User: How does a small protein hold on to a helical surface where oily side chains lie among acidic, basic and other polar groups? My target is a Corynebacterium tail assembly chaperone, and my binder is a 93-residue minibinder.

Target sequence: MAAKKNAKKNTKPTNDWFNYTTSNGDDITLPPIDSIITVGDRRRAKRDGLDDEDFSWMILERAADKSDDGTLDVIDNMHMDEFNTFMQDWSEGGDKS

Starting binder: SEEEIREMAQEIVEVARRKGPESIADFNLLLPWNFSFEEAVEVKRRAIKELGLTLEQSEELYRKLARFFAIFSPDADPERNERIVERALREAQ

Here is the predicted structure of the unmutated complex.
């Protein structure tokens, strides 16, 4: 049920979604990273002076809003070294080439 | 700063010696938060040199770094960043 598709997530793309299991055994499913950011998001972030950390959180929170309830809480409880791995893996998992 | 570059490169090397060179890419999140792209490439260049990685490994690490900046840095300049990577690869040969 958790990582498997169900009717509650009926707007998700098929099996392109990114799956990650934390060291504590919690499962995370996020939309592909390419489905989150647009050219306009970058332009507006630049215009508004968002630093890289702020922009990273904006992207992650937007993705978490499209995911199961509690996803951001699971992410918030990661130690930084796991968070680094998770973000790197997500960046690669959303890339088709 | 030079001190921050040296410290990050040293940490990458230490972790890569324990966990293997695959771990180097996992530092990519910290780099745009703390460094310009040019500085981030220098961090990687120092770690690559210390670990004696191949050109193929280096190209892959720089490709991942550039992609990470393109996604998570609103100020990313792909043309400038490509030139920085090309220079780093030329200097490695």
């Amino acid at each position: 049920m958790a990582a498997k598709k169900n009717a509650k997530k009926n707007t998700k793309p098929t099996n392109d979604w990114f799956n990650y299991t934390t060291s504590n055994g919690d499962d995370i499913t996020l939309p592909p990273i390419d489905s989150i950011i647009t050219v306009g998001d970058r332009r507006r972030a630049k215009r508004d002076g968002l630093d890289d950390e702020d922009f990273s959180w904006m992207i992650l929170e937007r993705a978490a809003d499209k995911s199961d309830d509690g996803t951001l809480d699971v992410i918030d409880n990661m130690h930084m070294d796991e968070f680094n791995t998770f973000m790197q893996d997500w960046s690669e998992g959303g890339d088709k080439s | 700063s030079e001190e921050e570059i040296r410290e990050m490169a040293q940490e990458i090397v230490e972790v890569a010696r324990r966990k293997g060179p695959e771990s180097i890419a996992d530092f990519n999140l910290l780099l745009p938060w703390n460094f310009s792209f040019e500085e981030a490439v220098e961090v990687k260049r120092r770690a690559i040199k210390e670990l004696g990685l191949t050109l193929e490994q280096s190209e892959e690490l720089y490709r991942k770094l550039a992609r990470f900046f393109a996604i998570f840095s609103p100020d990313a300049d792909p043309e400038r960043n490509e030139r920085i990577v090309e220079r780093a690869l030329r200097e490695a040969q």

Expert: It has to cover the hydrophobic patches while leaving nearby polar groups with partners or access to water. All structures and binding outcomes here are computed predictions, not measurements. Each mutant is made from the template, the best design so far, and compared with it. Replacements always refer to the binder.

User: L30 grazes target N84, and the A70 backbone hydrogen-bonds to target R42. Would L30F+A70G strengthen the binder's grip?

Expert: No, predicted binding stays roughly where it was, and the template is unchanged. F30 rests against target M80, with no evident benefit to this mutant. G70 keeps the bond to target R42, which needs no binder side chain.

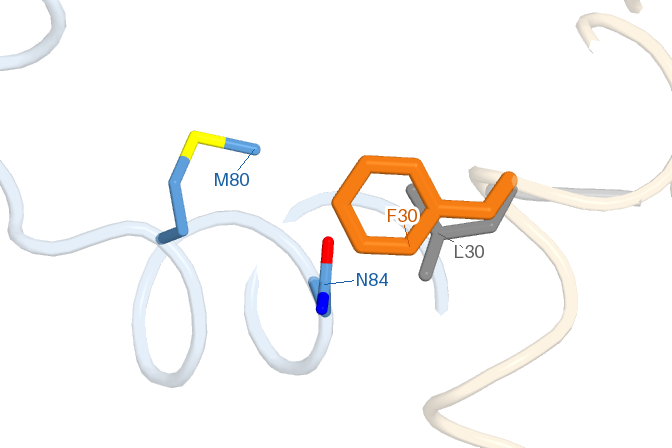
L30F near target M80 and N84, with the old side chain gray, the new one orange and target residues blue. Here and below, any dashes link polar atoms that lie close in one sampled model; some don't hold up in repeat predictions, and the text doesn't count them.

User: D26 hydrogen-bonds to target T85, while F68 lies against target M87, Q88 and S91. Does D26Q+F68P give the target a stronger partner?

Expert: No, a weaker one is predicted. Q26 makes a backbone hydrogen bond to target N84, and P68 retains only target Q88. Proline removes an aromatic ring and may distort helix 4, though either replacement could contribute to the loss.

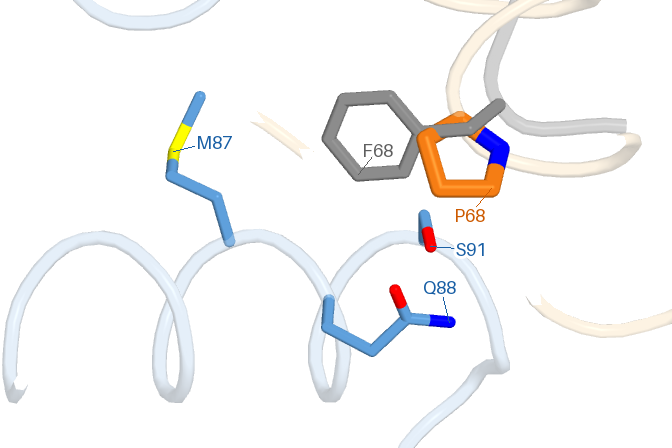
F68P with target M87, Q88 and S91.

User: Going back to L30 and its light touch on target N84, can I order L30Q without worrying about losing binding?

Expert: Yes, binding is expected to improve, and this becomes the template. Q30 still only brushes target N84, so the contacts don't explain the gain.

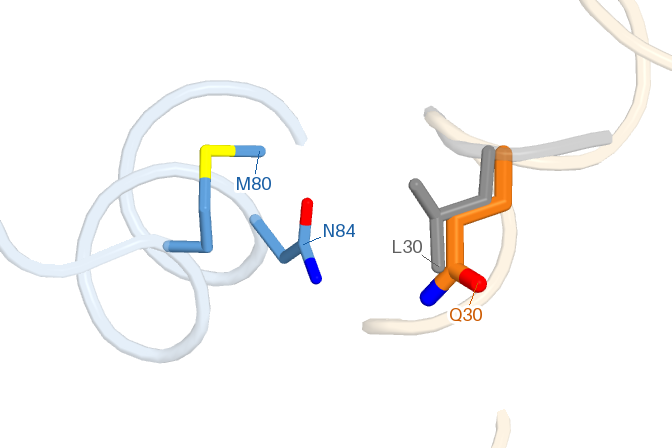
L30Q beside target M80 and N84.

User: A25 sits against target Q88, and L29 against target F83, N84 and M87. Tighter or looser after A25G+L29N?

Expert: Looser, in the prediction. G25 hardly reaches target Q88, and N29 finds no consistent partner. Reduced packing is a plausible cause in this mutant, and glycine may also make helix 2 less stable.

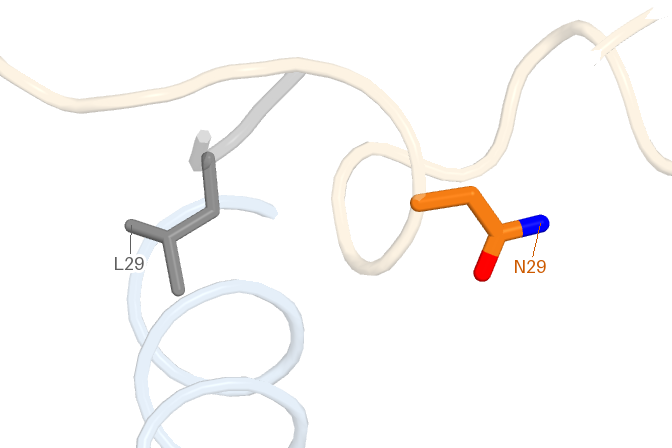
L29N, with the old binder overlaid on the new pose and no target residue near enough to draw.

User: R67 forms a salt bridge with target D34 and hydrogen-bonds to the backbone of target S91. I71 contacts target I33 and S91. Would R67Q+I71V strengthen the grip?

Expert: No, it weakens the predicted grip. Q67 keeps the hydrogen bond and meets target E92, but a neutral amide cannot form the salt bridge. V71 keeps both partners and adds a backbone bond to target R42. The missing charge pair may matter, although helix 2 also loses some packing and neither replacement is isolated.

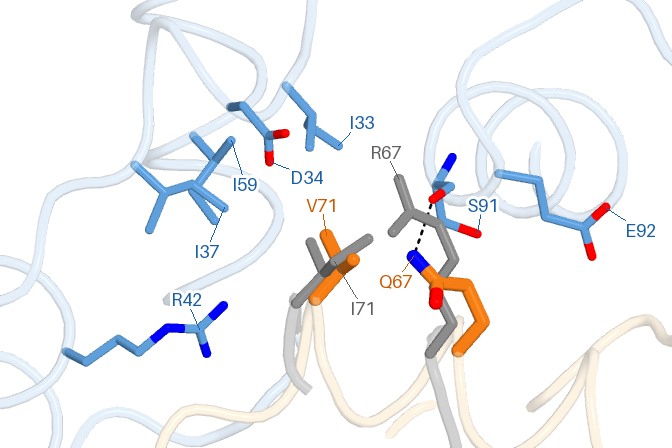
R67Q+I71V among target I33, D34, R42, S91 and E92.

User: L29 covers target F83, N84 and M87, whereas I48 in helix 3 has no regular target contact. Does L29N+I48F make a stronger partner than the template?

Expert: No, a far weaker one is predicted. N29 only skims target D81 and N84, and F48 stays off the interface. Binder F27 now meets target Q88 while A25, D26 and P32 lose packing, suggesting that helix 2 sits differently.

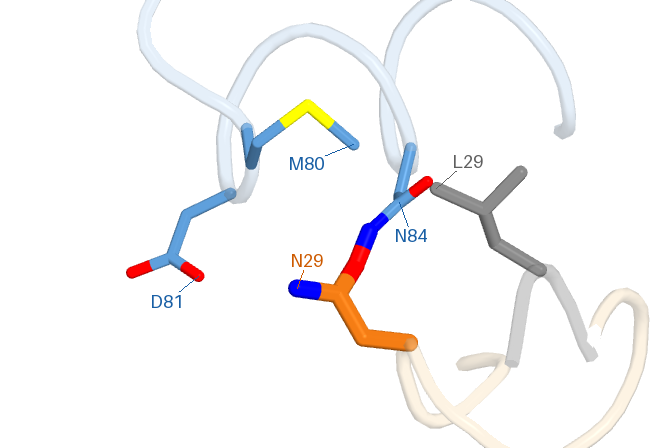
L29N near target M80, D81 and N84, with the old binder superimposed on the new pose.

User: R67 pairs with target D34. In the loop, P74 nestles against target A45, D52 and F55, with a backbone bond to target R42. Can I order R67N+P74W without losing binding?

Expert: No, binding is expected to drop sharply. The complex cannot be modelled reliably, so the new contacts are unknown. Asparagine lacks arginine's charge and reach, and tryptophan may be too bulky for the loop's niche.

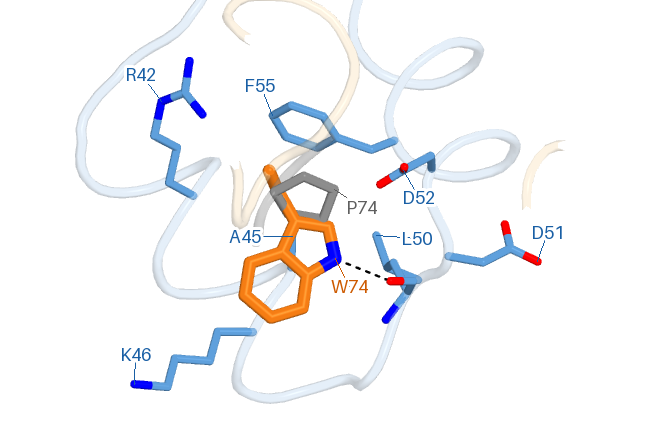
P74W with target R42, A45, D52 and F55.

User: L29, F68 and F72 all converge on target M87, and F72 also reaches target I33, S56 and I59. Tighter or looser after L29F+F68L+F72D?

Expert: Much looser by prediction, with no dependable bound arrangement. Putting aspartate's charge among hydrophobic side chains is probably costly, but the other replacements reshape the same patch and may share the blame.

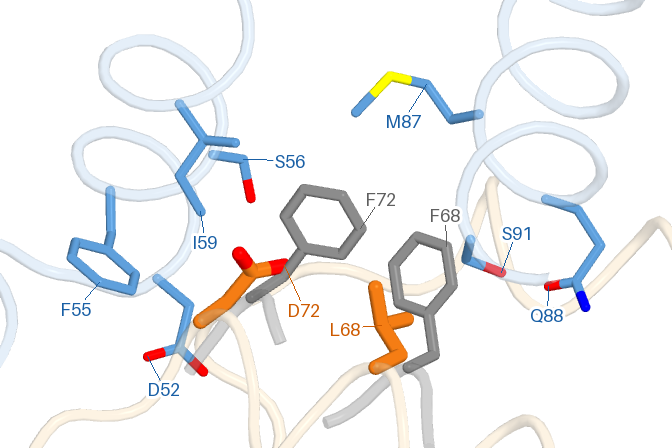
F68L+F72D overlaid on the earlier design's pose, near target S56, I59, M87 and Q88.

User: F68 contacts target M87, Q88 and S91. The A70 and S73 backbones bond to target R42, and S73 also bonds to target D52. Would F68Y+A70E+S73H strengthen the grip?

Expert: No, the computed grip is far weaker, and the binder's placement is too uncertain to read contacts. All three side chains grow, so crowding is possible, and histidine may not reproduce serine's short hydrogen-bonding reach.

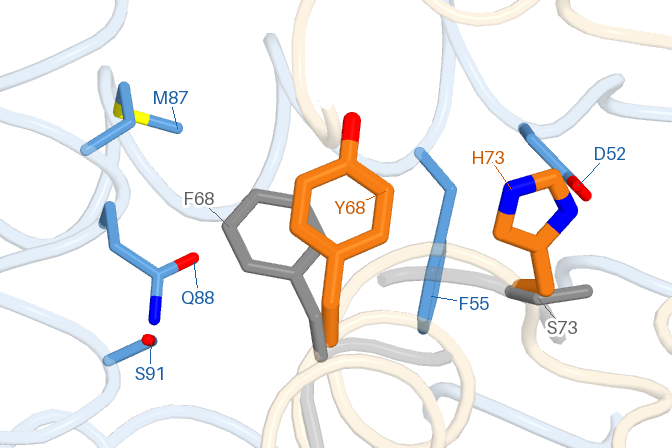
F68Y+S73H placed on the earlier design's pose, with target D52, F55, M87, Q88 and S91.

User: D26 hydrogen-bonds to target T85, and N28 to target Q88. Could you check whether D26N+N28M makes a stronger partner?

Expert: It makes a much weaker one in the prediction, without a trustworthy docking position. Methionine cannot reproduce the amide hydrogen bonding of N28, which might explain the loss, but it isn't changed alone.

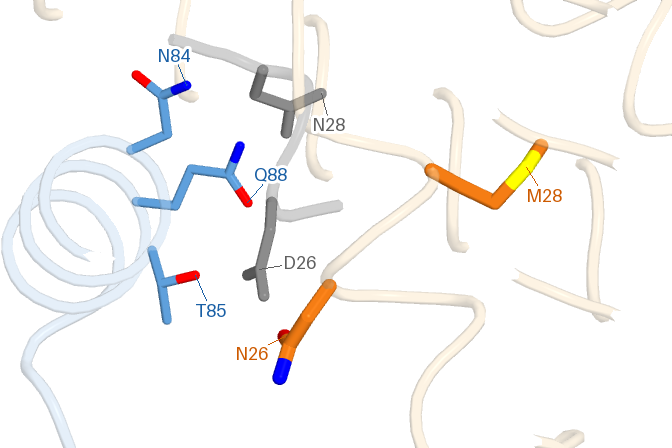
D26N+N28M beside target N84, T85 and Q88.

User: K19 has no lasting target contact, and D26 bonds to target T85 near the like-charged target D89. Can I order K19A+D26A without losing binding?

Expert: No, predicted binding drops. A19 remains out of contact, and A26 merely grazes target N84, T85 and Q88. Losing the hydrogen bond and packing may outweigh any relief from charge repulsion, though K19A could act indirectly.

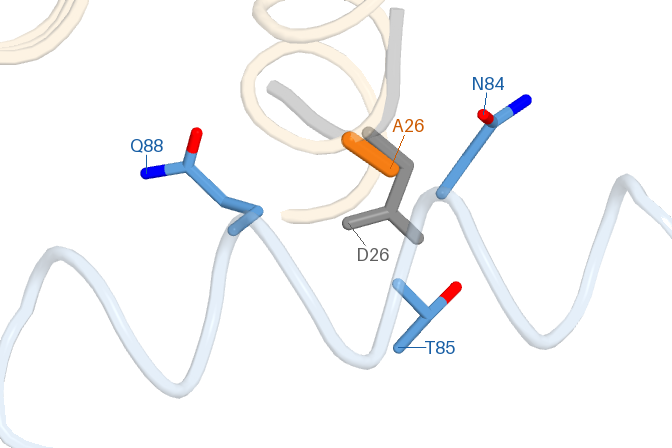
D26A with target N84, T85 and Q88.

User: E4 lies off the interface, and P74 touches target R42, A45, D52 and F55. Tighter or looser after E4K+P74V?

Expert: Tighter, as modelled, so both join Q30 in the template. V74 fits against target A45, K46 and F55 and makes a backbone hydrogen bond to target D52. The I71 backbone gains a bond to target R42. Unlike proline, valine has a backbone NH to donate, which may help. K4 makes no consistent contact, but its charge could contribute against this acidic target.

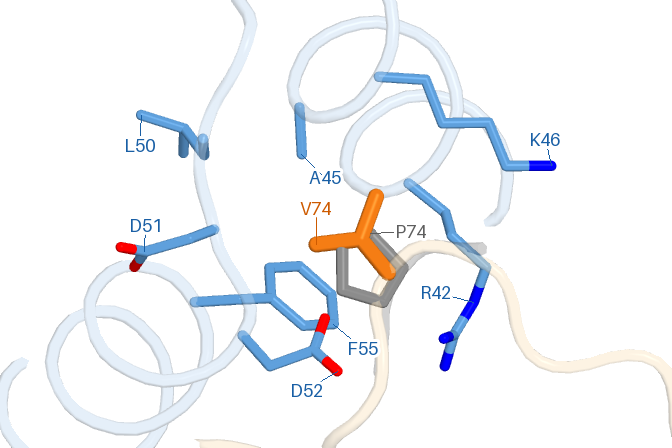
P74V among target R42, A45, K46, D52 and F55.

User: A70 and I71 bond through their backbones to target R42. I71 also contacts target I33 and S91, and V74 lies against target A45, K46 and F55. Would A70G+I71F+V74N strengthen the grip?

Expert: No, it weakens the modelled grip. G70 keeps its bond, while F71 loses its own but adds target D34 and I37. N74 retains the packing and adds hydrogen bonds with target K46 and L50. The contacts don't readily explain the loss; glycine's flexibility or the cost of stripping water from asparagine might offset the additions.

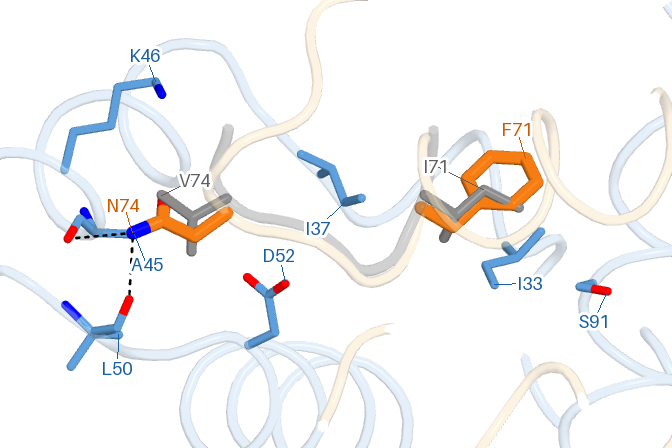
I71F+V74N with target I33, I37, K46, L50 and D52.

User: L29 still rests on target F83, N84 and M87. Can I order L29N alone without losing binding?

Expert: No, a large drop is predicted. N29 just brushes target N84, D26 loses its hold on target T85, and F27 comes against target Q88. In this template, leucine's packing seems to keep helix 2 seated.

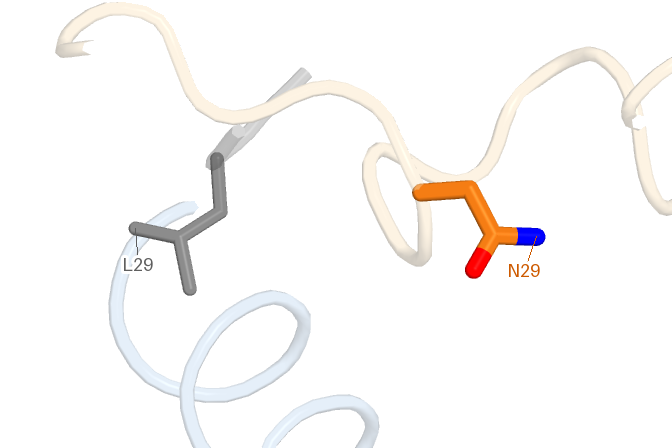
L29N with the old binder laid over the new pose, and no target residue within drawing range.

User: Neither S58 in helix 4 nor R80 in helix 5 has a steady target partner, while L29 has those same three. Tighter or looser after L29N+S58N+R80E?

Expert: Tighter, according to the prediction, and all three enter the template. N29 now hydrogen-bonds to target N84 and lies against target N84 and M87, while N58 and E80 stay out of contact. Since L29N alone does badly on the same template, one or both companions apparently let asparagine work here. The contacts don't reveal how.

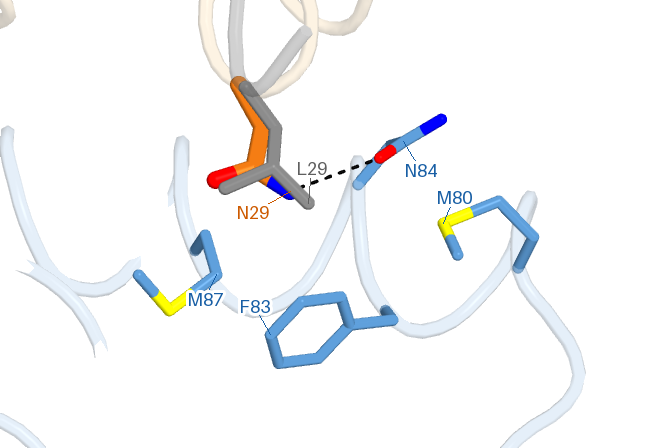
L29N beside target M80, F83, N84 and M87.

User: D26 now touches target N84 and T85, bonding to the latter, with target D89 nearby. Does D26N give the target a stronger partner?

Expert: No, an equivalent one is predicted, so the template keeps D26. N26 preserves the bond and packing with target T85, suggesting that a short polar group matters more than charge. This also casts suspicion on N28M in the earlier pair, although the template differs.

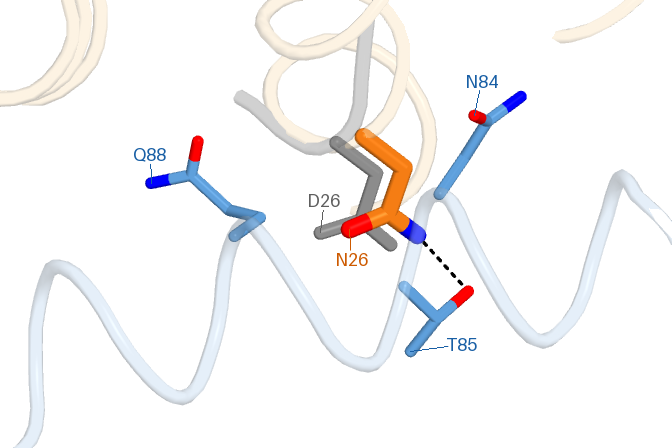
D26N near target N84, T85 and Q88.

User: D26 holds target T85, and A76 in the loop scarcely reaches target R42. Can I order D26E+A76V without losing binding?

Expert: No, predicted binding falls steeply, and no reliable complex emerges. Glutamate's extra carbon may misplace the hydrogen-bonding group, or branched valine may disturb the loop.

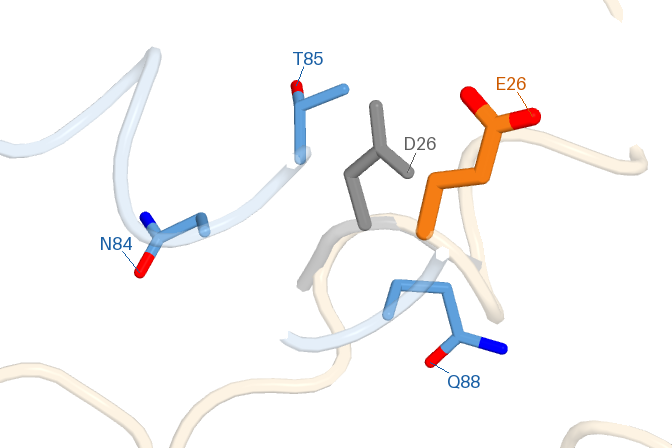
D26E superimposed on the earlier design's pose, with target N84, T85 and Q88.

User: P32 leans on target D52, and I48 has no stable target contact. Tighter or looser after P32V+I48M?

Expert: Tighter in the prediction, making this the template. V32 still meets target D52, W33 no longer does, and M48 stays off the interface. The contacts offer no clear explanation. Removing proline may relax helix 2, or methionine may improve the binder's internal packing.

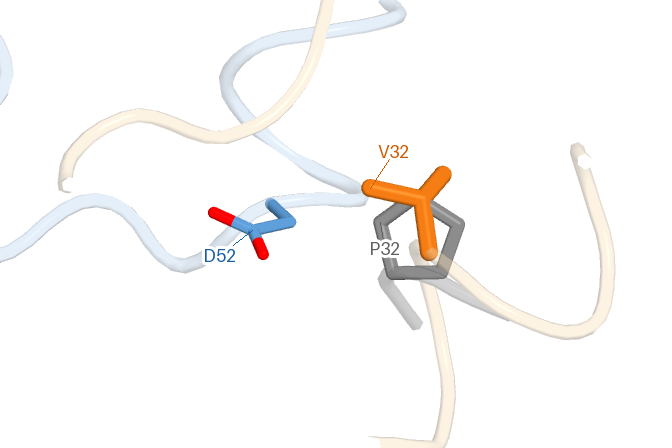
P32V beside target D52.

User: Which design is best overall?

Expert: That last template, which carries E4K+L29N+L30Q+P32V+I48M+S58N+P74V+R80E. It is predicted to bind far better than the starting binder, with a confidently modelled interface.

Final binder: SEEKIREMAQEIVEVARRKGPESIADFNNQLVWNFSFEEAVEVKRRAMKELGLTLEQNEELYRKLARFFAIFSVDADPEENERIVERALREAQ

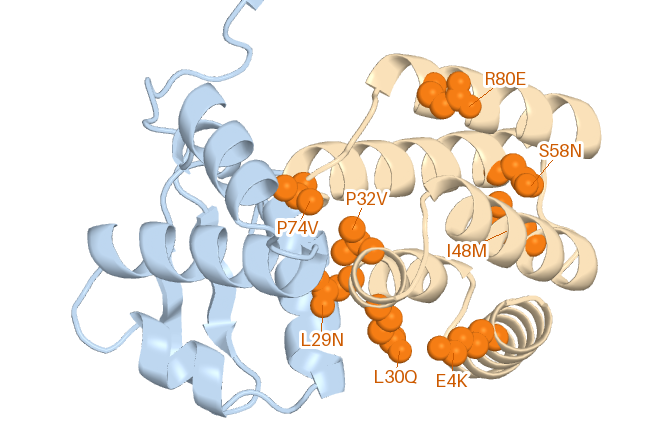
The whole final complex, with the target pale blue, the binder pale orange and side chains that differ from the start as orange spheres.

User: What does this target want from a binder?

Expert: The predictions favor a hydrophobic centre on helix 4, where F68, I71 and F72 together cover target I33, I59, M87 and W90. Beside it, W33 lies against target W57 and F83. Complementary charges surround this centre: binder K64, R67 and D75 pair with target E92, D34 and K46, respectively.

On helix 2, they favor short polar side chains: aspartate or asparagine at 26 for target T85, and asparagine at 28 for target Q88. Position 29 depends on context, with leucine preferred over asparagine except alongside S58N+R80E. Glutamine is favored over leucine at 30 despite little contact. In the loop, small S73 and compact V74 suit target D52 and its neighbours, while the binder backbone engages target R42. The gains with V74 and V32 each come with a second replacement.

The predictions argue against proline at 68, charge at 72, loss of the positive charge at 67, bulky loop residues and removal of the hydrogen-bonding groups at 26 and 28. Those warnings come from combined replacements, so each remains an inference about its own position.